The target is thioredoxin from Kurthia.

Target sequence: MSILHITNPQQINEQVATNKMVVLNFWATWCGPCRMFAEVLEQLDDNNDDIQVLKVNVDEHPEISEKFDVMGIPHTRVILNNSMYEPLVGHIPLEQLEPMLRSEIDGQ

Starting binder: DLEELFEYFNRRFQAFYERYEEMLRNGGDVDELLESLRRLWREMKERFRGYEDDEDARKQLRFFARRYKIRKRRLKRLRRRRRRGGRRRRR

Modelled complex:
């Protein structure tokens, strides 16, 4: 799968409707931890055909980040089978993030 | 430096949001939260003095200013509701 850069909320709804798990990430170019987390998200996407990663640039789309009550970045929402999980805030190493997400998928 | 300032205020705003959410769920002092938010924003503006010509610093300030404004409005609205409800409870 390819990481999708979101420009409007409808794209999120479409991806949630067609993918088992969506990982929605809010980021900015001036955010150091966001740059580090981008590498984690690339590997997550490369390793998992059943996880769709979506990215929202908060400078380009402030209205989307406001809709999701994003206060700090990187900010990540996990949606599994139309159920949205509590936010994950900050950089999370792949070796922590990936097993956590696989556990949620496999427990469904 | 600017990266360290970002990390500090990113954590401070997130921590504020968690207190705000807790107050919505379980009650708490709206006036204290509003004052805390105002102090946080004043502190951020003060700490960012000298960065006025830095494009990334301006973007960071814009990002957090929007969050400040939204939460301030919501807290003021909640305070108005409590003043109506507080009058009933206190009587």
């Amino acid at each position: 799968m390819s990481i999708l850069h979101i420009t409007n909320p409808q794209q999120i709804n479409e991806q949630v409707a067609t993918n088992k798990m969506v990982v929605l990430n809010f980021w900015a170019t001036w955010c150091g931890p966001c740059r580090m987390f981008a590498e984690v998200l690339e590997q997550l996407d490369d390793n998992n055909d059943d996880i769709q990663v979506l990215k929202v640039n908060v400078d380009e789309h402030p209205e989307i980040s406001e809709k999701f009550d994003v206060m700090g970045i990187p900010h990540t929402r996990v949606i599994l089978n139309n159920s949205m999980y509590e936010p994950l805030v900050g950089h999370i190493p792949l070796e922590q993030l990936e097993p956590m997400l696989r556990s949620e998928i496999d427990g469904q | 430096d600017l990266e360290e300032l970002f990390e500090y205020f990113n954590r401070r705003f997130q921590a504020f949001y968690e207190r705000y959410e807790e107050m919505l769920r379980n009650g708490g002092d709206v006036d204290e939260l509003l004052e805390s938010l105002r102090r946080l924003w004043r502190e951020m503006k003060e700490r960012f003095r000298g960065y006025e010509d830095d494009e990334d610093a301006r973007k960071q300030l814009r990002f957090f200013a929007r969050r400040y404004k939204i939460r301030k409005r919501r807290l003021k609205r909640l305070r108005r509701r409590r003043r109506r409800g507080g009058r009933r409870r206190r009587r």

Every structure and every effect on binding described here is a computed prediction, not a measurement.

We begin with two binder mutations, E7->M and R42->E. E7, in helix 1, rests against target P33, while R42, in helix 2, has no lasting contact. In this variant, predicted recognition of the target is better, and it becomes our working design. M7 still meets P33, and E42 stays off the target. Methionine plausibly suits the nonpolar proline ring better than glutamate, though the mutations are not tested separately.

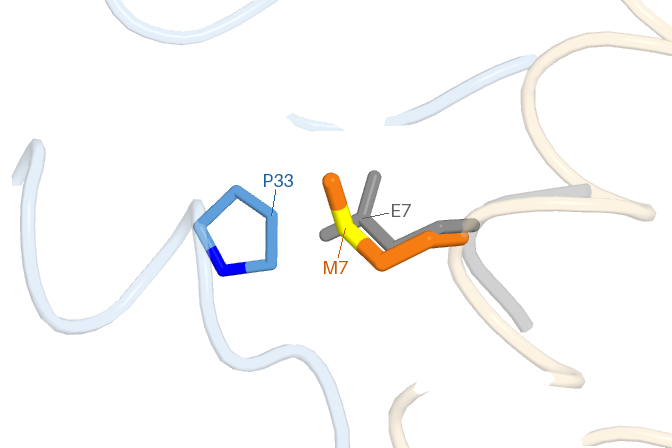
E7->M beside target P33, with the old side chain gray, the new one orange and the target blue. The close-ups each come from a single predicted structure, whose polar contacts are dashed; a bond that most other predictions lack is treated as absent in the text.

Next come N10->Q in helix 1 and D56->S, K59->E and R67->F in helix 3. N10 hydrogen-bonds to the target's I73 backbone, D56 and K59 touch its W30, and R67 hydrogen-bonds to its S65 and V70. The predicted consequence is that binding worsens greatly. Q10 keeps its bond, but F67 loses both, S56 only grazes W30, and E59 sits near target D59. Lost bonds and charge repulsion may both contribute.

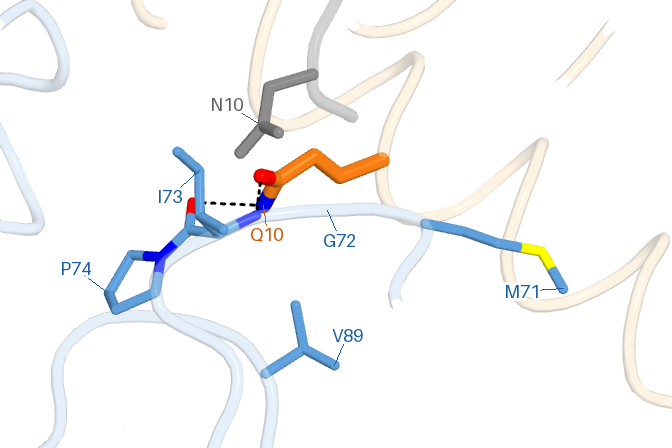
N10->Q with target M71, G72, I73, P74 and V89.

Now take F6->V, M7->I and Y17->N, all in helix 1. F6 nestles among target W30, C31, P33 and I73, M7 touches target P33, and Y17 meets target M71. The mutant's predicted binding is sharply diminished. I7 and N17 keep those partners, but V6 only brushes W30, suggesting that valine is too small to replace the ring.

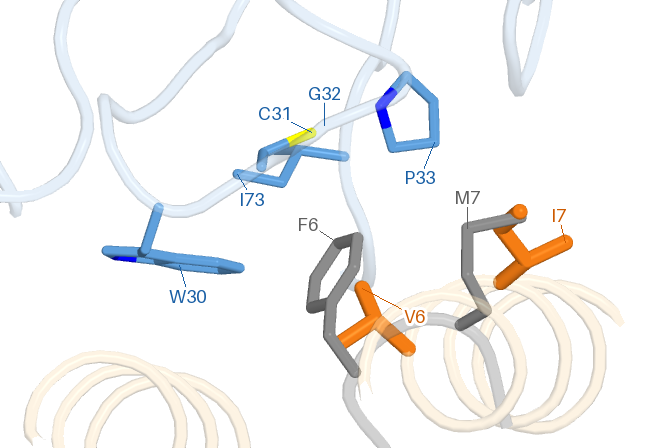
F6->V and M7->I with target W30, C31, P33 and I73.

We turn to Q14->L, Y17->F, Q60->M and R67->N. Q14 contacts target G72 and V89, Y17 target M71, and Q60 target W30, while R67 bonds to target S65 and V70. The set is a predicted gain for binding, and all four are carried forward. L14 gives up a hydrogen bond to G72 but adds M71, F17 also reaches target D69, M60 stays on W30, and N67 keeps the V70 backbone bond. More nonpolar surface around M71, with that bond preserved, may explain the gain.

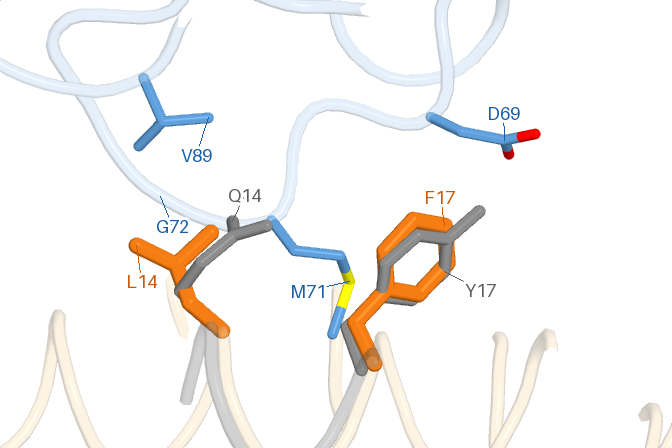
Q14->L and Y17->F with target D69, M71, G72 and V89.

F13->G removes a helix 1 ring that grazes target M71, and R89->A changes a binder loop residue with no lasting contact. Put simply, the pair is predicted to make the binder stick far less tightly. Neither new residue engages the target, and binder L14 loses M71. Glycine may loosen the helix or leave its neighbors unsupported.

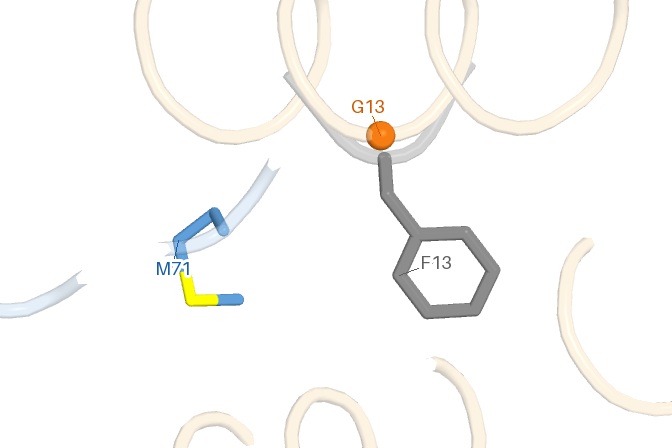
F13->G beside target M71.

Consider E3->M and M7->F, early in helix 1. E3 skims target G32 and P33, and M7 leans on that proline. With these in place, the binder is predicted to underperform the working design by a wide margin. M3 skims target G32 and R35, and F7 still meets P33, so the contacts do not explain the drop.

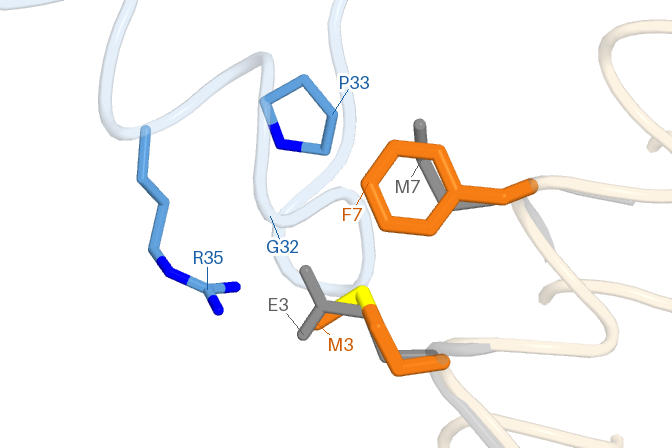
E3->M and M7->F with target G32, P33 and R35.

Next are F6->Y, R66->K and R74->Q. F6 fills the patch beside target W30, while R66 and R74, in helix 3, form salt bridges with target E66 and D69. In this variant, modelled recognition is far poorer. Y6 hydrogen-bonds to the target's I73 backbone but loses its C31 and P33. K66 keeps its bridge, whereas Q74 loses contact. Either the altered ring packing or the missing charge pair could be responsible.

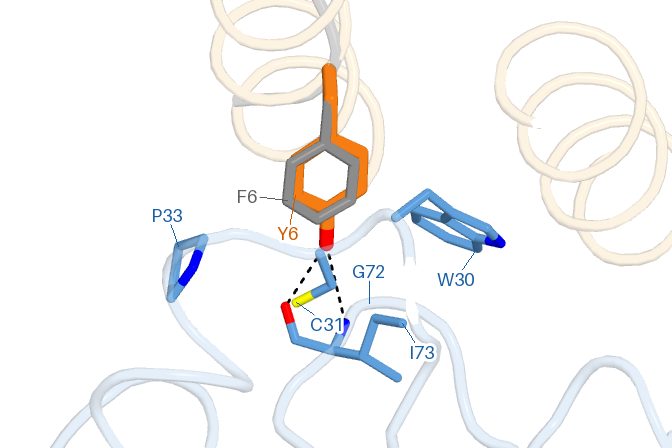
F6->Y with target W30, C31, P33 and I73.

Now we have F13->V, F17->W and D56->I. F13 grazes target M71, F17 covers target D69 and M71, and D56 touches target W30. As for the consequences, computed binding worsens markedly. V13 and W17 both meet M71 and I56 keeps W30, but binder F6 loses target P33 and binder L14 loses M71. The reshaped side chains may disturb neighboring packing.

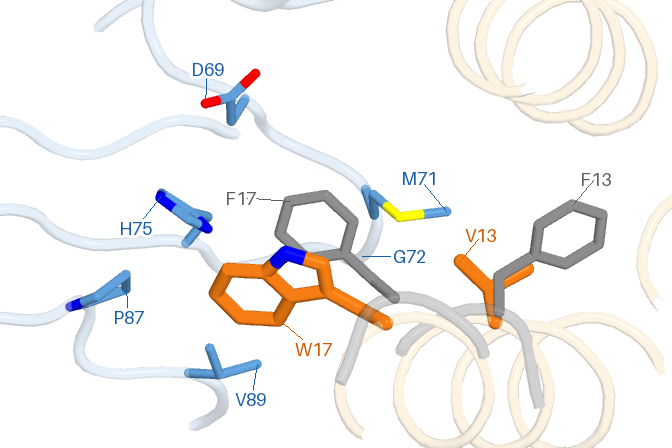
F17->W and F13->V with target residues including D69, M71 and V89.

N10->Y, R66->V and N67->E change three polar contacts: N10 and N67 bond to the target backbone at I73 and V70, and R66 pairs with target E66. This mutant's predicted binding is greatly diminished. All three interactions vanish, with Y10 lying against target P33 and P74 instead. Glutamate's side chain cannot donate a hydrogen bond as asparagine's can, which may be part of the cost.

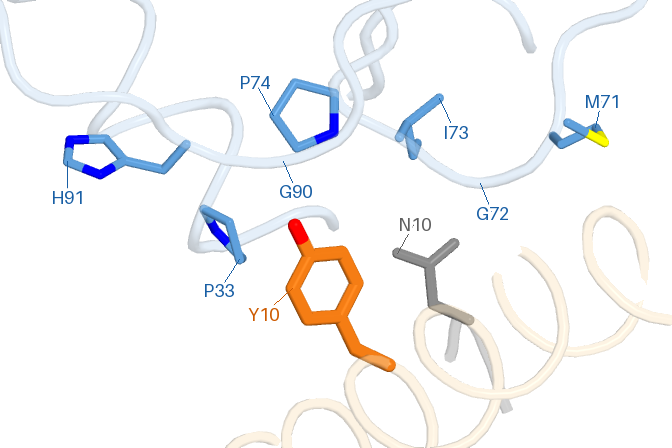
N10->Y with target residues including P33, I73 and P74.

Take F6->Y, M7->V, M60->L and R66->P together. F6 and M7 share target P33, M60 lies against target W30, and R66 touches target P62 and E66. The combination is a large predicted loss for binding. No reliable bound arrangement emerges, so we have no new contacts to read. Proline within helix 3 is one suspect, since it interrupts helical hydrogen bonding.

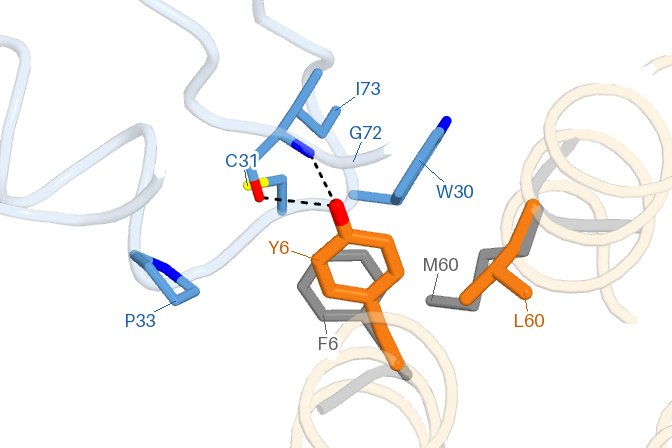
F6->Y and M60->L with target W30, C31, P33 and I73.

E3->Y, R66->A and R74->F replace a light touch on target G32 and P33 and the salt bridges to target E66 and D69. Put simply, the binder is expected to stick much less tightly. Y3 settles against G32, but A66 and F74 make no lasting contact. The target's acidic residues probably favor positively charged partners here.

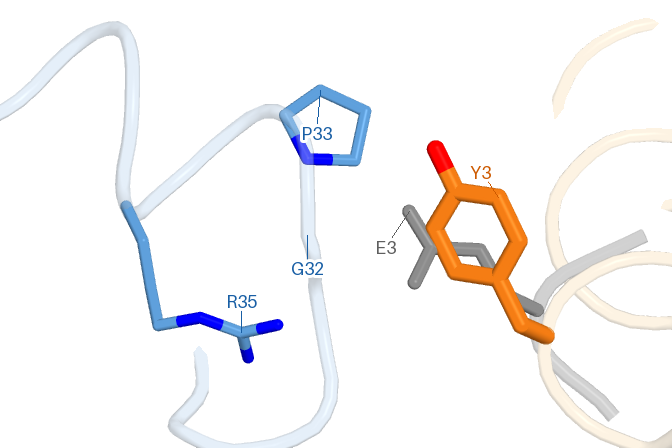
E3->Y with target G32, P33 and R35.

We move to E3->G, F13->L, L14->S and N67->I. E3 and F13 only brush the target, L14 contacts its M71, G72 and V89, and N67 bonds to its V70 backbone. With these in place, predicted binding falls far below the working design's. G3 and S14 lose contact, L13 still grazes M71, and I67 touches M71 without the bond. Losing both leucine's packing and asparagine's bond is a likely cause.

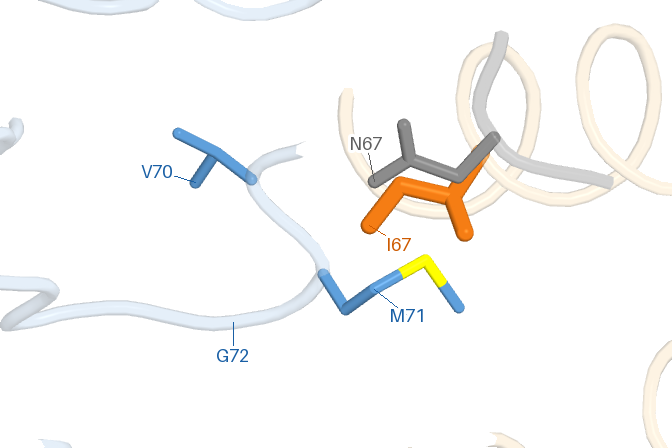
N67->I with target V70, M71 and G72.

Next, F13->Y accompanies R71->N. F13 skims target M71, while R71, in helix 3, touches that methionine and forms a salt bridge with target D69. In this variant, predicted recognition is poorer. Y13 sits much as before, and N71 keeps M71 without the bridge. A short polar side chain may be a poor partner for methionine, though the added hydroxyl on Y13 could also matter.

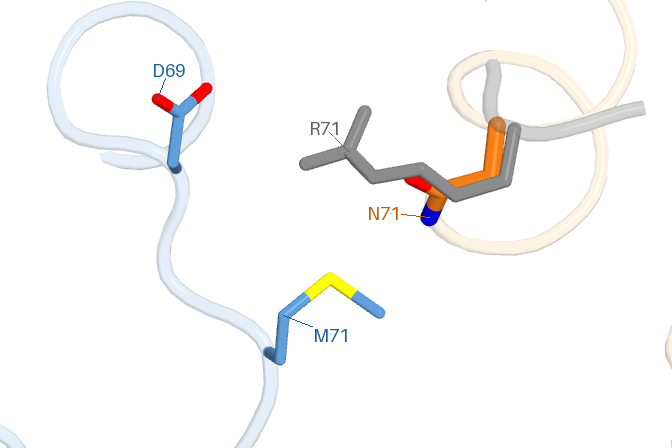
R71->N with target D69 and M71.

M60->W, N67->I and R71->W all lie in helix 3, where the old residues engage target W30, V70 and D69 respectively. The modelled consequence is that binding worsens substantially. W60 keeps W30, and I67 and W71 touch target M71, but the backbone bond and salt bridge are gone. Binder L14 also loses target M71 and G72, so the bulky rings may be crowding the interface.

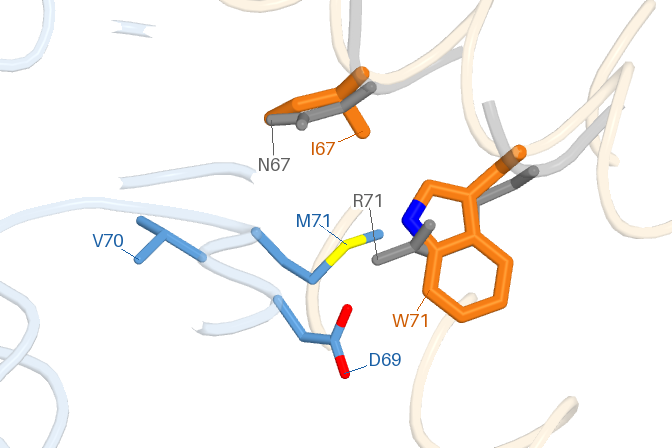
N67->I and R71->W with target D69, V70 and M71.

Now consider E3->Y, D56->Y, F63->L and I70->T. E3 grazes target P33, D56 touches target W30, and I70 meets target E66. F63, in helix 3, spans target W30, V58, V70, M71 and G72. The mutant's predicted binding is roughly preserved, and the working design stays unchanged. The binder shifts position: Y56 keeps W30, L63 meets target W30, V58 and I73, and Y3 and T70 hydrogen-bond to the target's H91 backbone and E66. These new bonds may offset binder F6 losing target W30, C31 and P33.

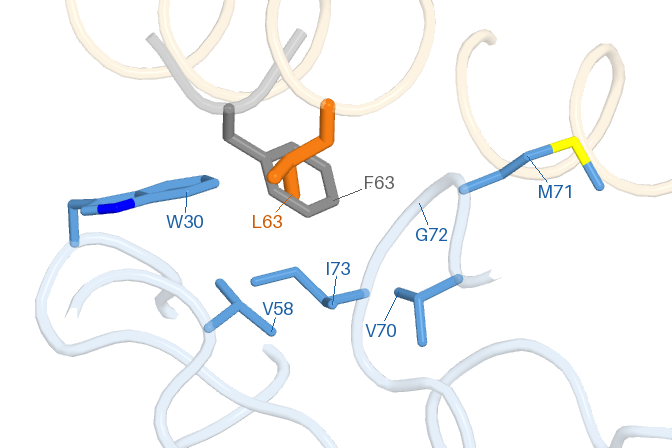
F63->L with target residues including W30, V58, M71 and I73.

Here are L5->A, L61->F and R71->L. The two original leucines, in helices 1 and 3, have no lasting target contact, while R71 engages target D69 and M71. The trio is a predicted gain for binding and joins the working design. L71 keeps M71 without the salt bridge, so that bridge appears dispensable. Binder R66 and N67 gain bonds to the target backbone at V58 and M71. Leucine may suit the methionine well, though A5 and F61, still off the target, could help by adjusting the helices.

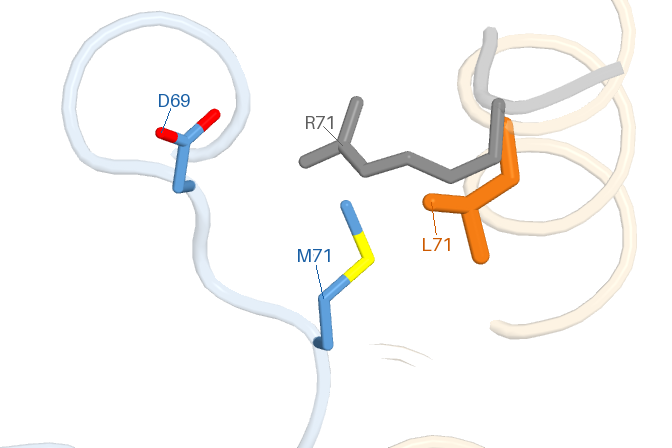
R71->L with target D69 and M71.

Then come F6->Y, F13->Y, F17->Y and L71->V. F6 occupies the patch beside target W30, and the other three surround target M71. Put simply, the binder is predicted to stick far less tightly. Y6 and Y17 gain hydrogen bonds to target I73 and D69, and V71 keeps M71, but Y13 and binder L14 lose it. The new bonds may not repay the cost of burying hydroxyl groups.

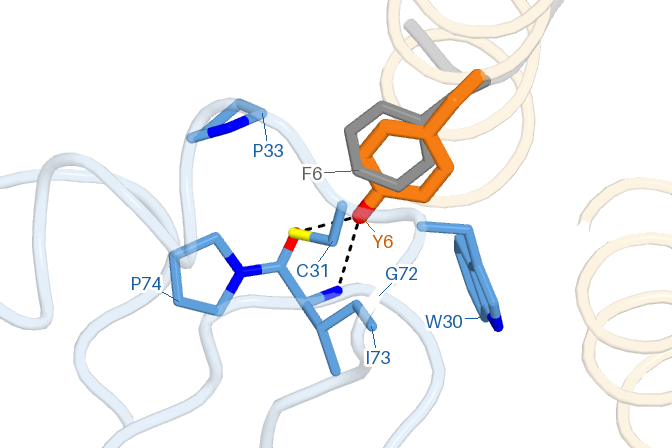
F6->Y with target residues including W30, P33, I73 and P74.

The best design overall carries L5->A, E7->M, Q14->L, Y17->F, R42->E, Q60->M, L61->F, R67->N and R71->L, and is predicted to bind far better than the starting binder.

Final binder: DLEEAFMYFNRRFLAFFERYEEMLRNGGDVDELLESLRRLWEEMKERFRGYEDDEDARKMFRFFARNYKILKRRLKRLRRRRRRGGRRRRR

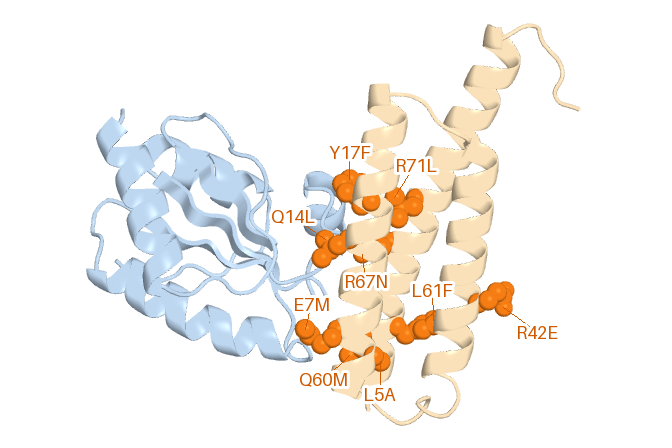
The final complex, with the target pale blue, the binder pale orange and the mutated side chains as orange spheres.

So what does this target want? The predictions favor nonpolar cover in two places. Around target W30 and P33, that means phenylalanine at binder positions 6 and 63 and methionine at 7 and 60, although leucine at 63 is tolerated in a shifted arrangement. Around target M71, it means binder L14, F17 and L71, with F13 alongside. They also favor asparagines at binder positions 10 and 67 to bond to the target's backbone, and arginines near its acidic residues. In the final binder, R73 pairs with target E66, R74 pairs with target D69, and R66 bonds to the backbone of target V58.

Because the mutations come in groups, the warnings are inferences. On the binder, the predictions argue against valine or tyrosine at 6, glycine or proline within the interface helices, small polar residues at 14, 17 or 71, and negative charge beside target D59. They also disfavor side chains at 10 or 67 that give up the hydrogen bonds to the target's backbone.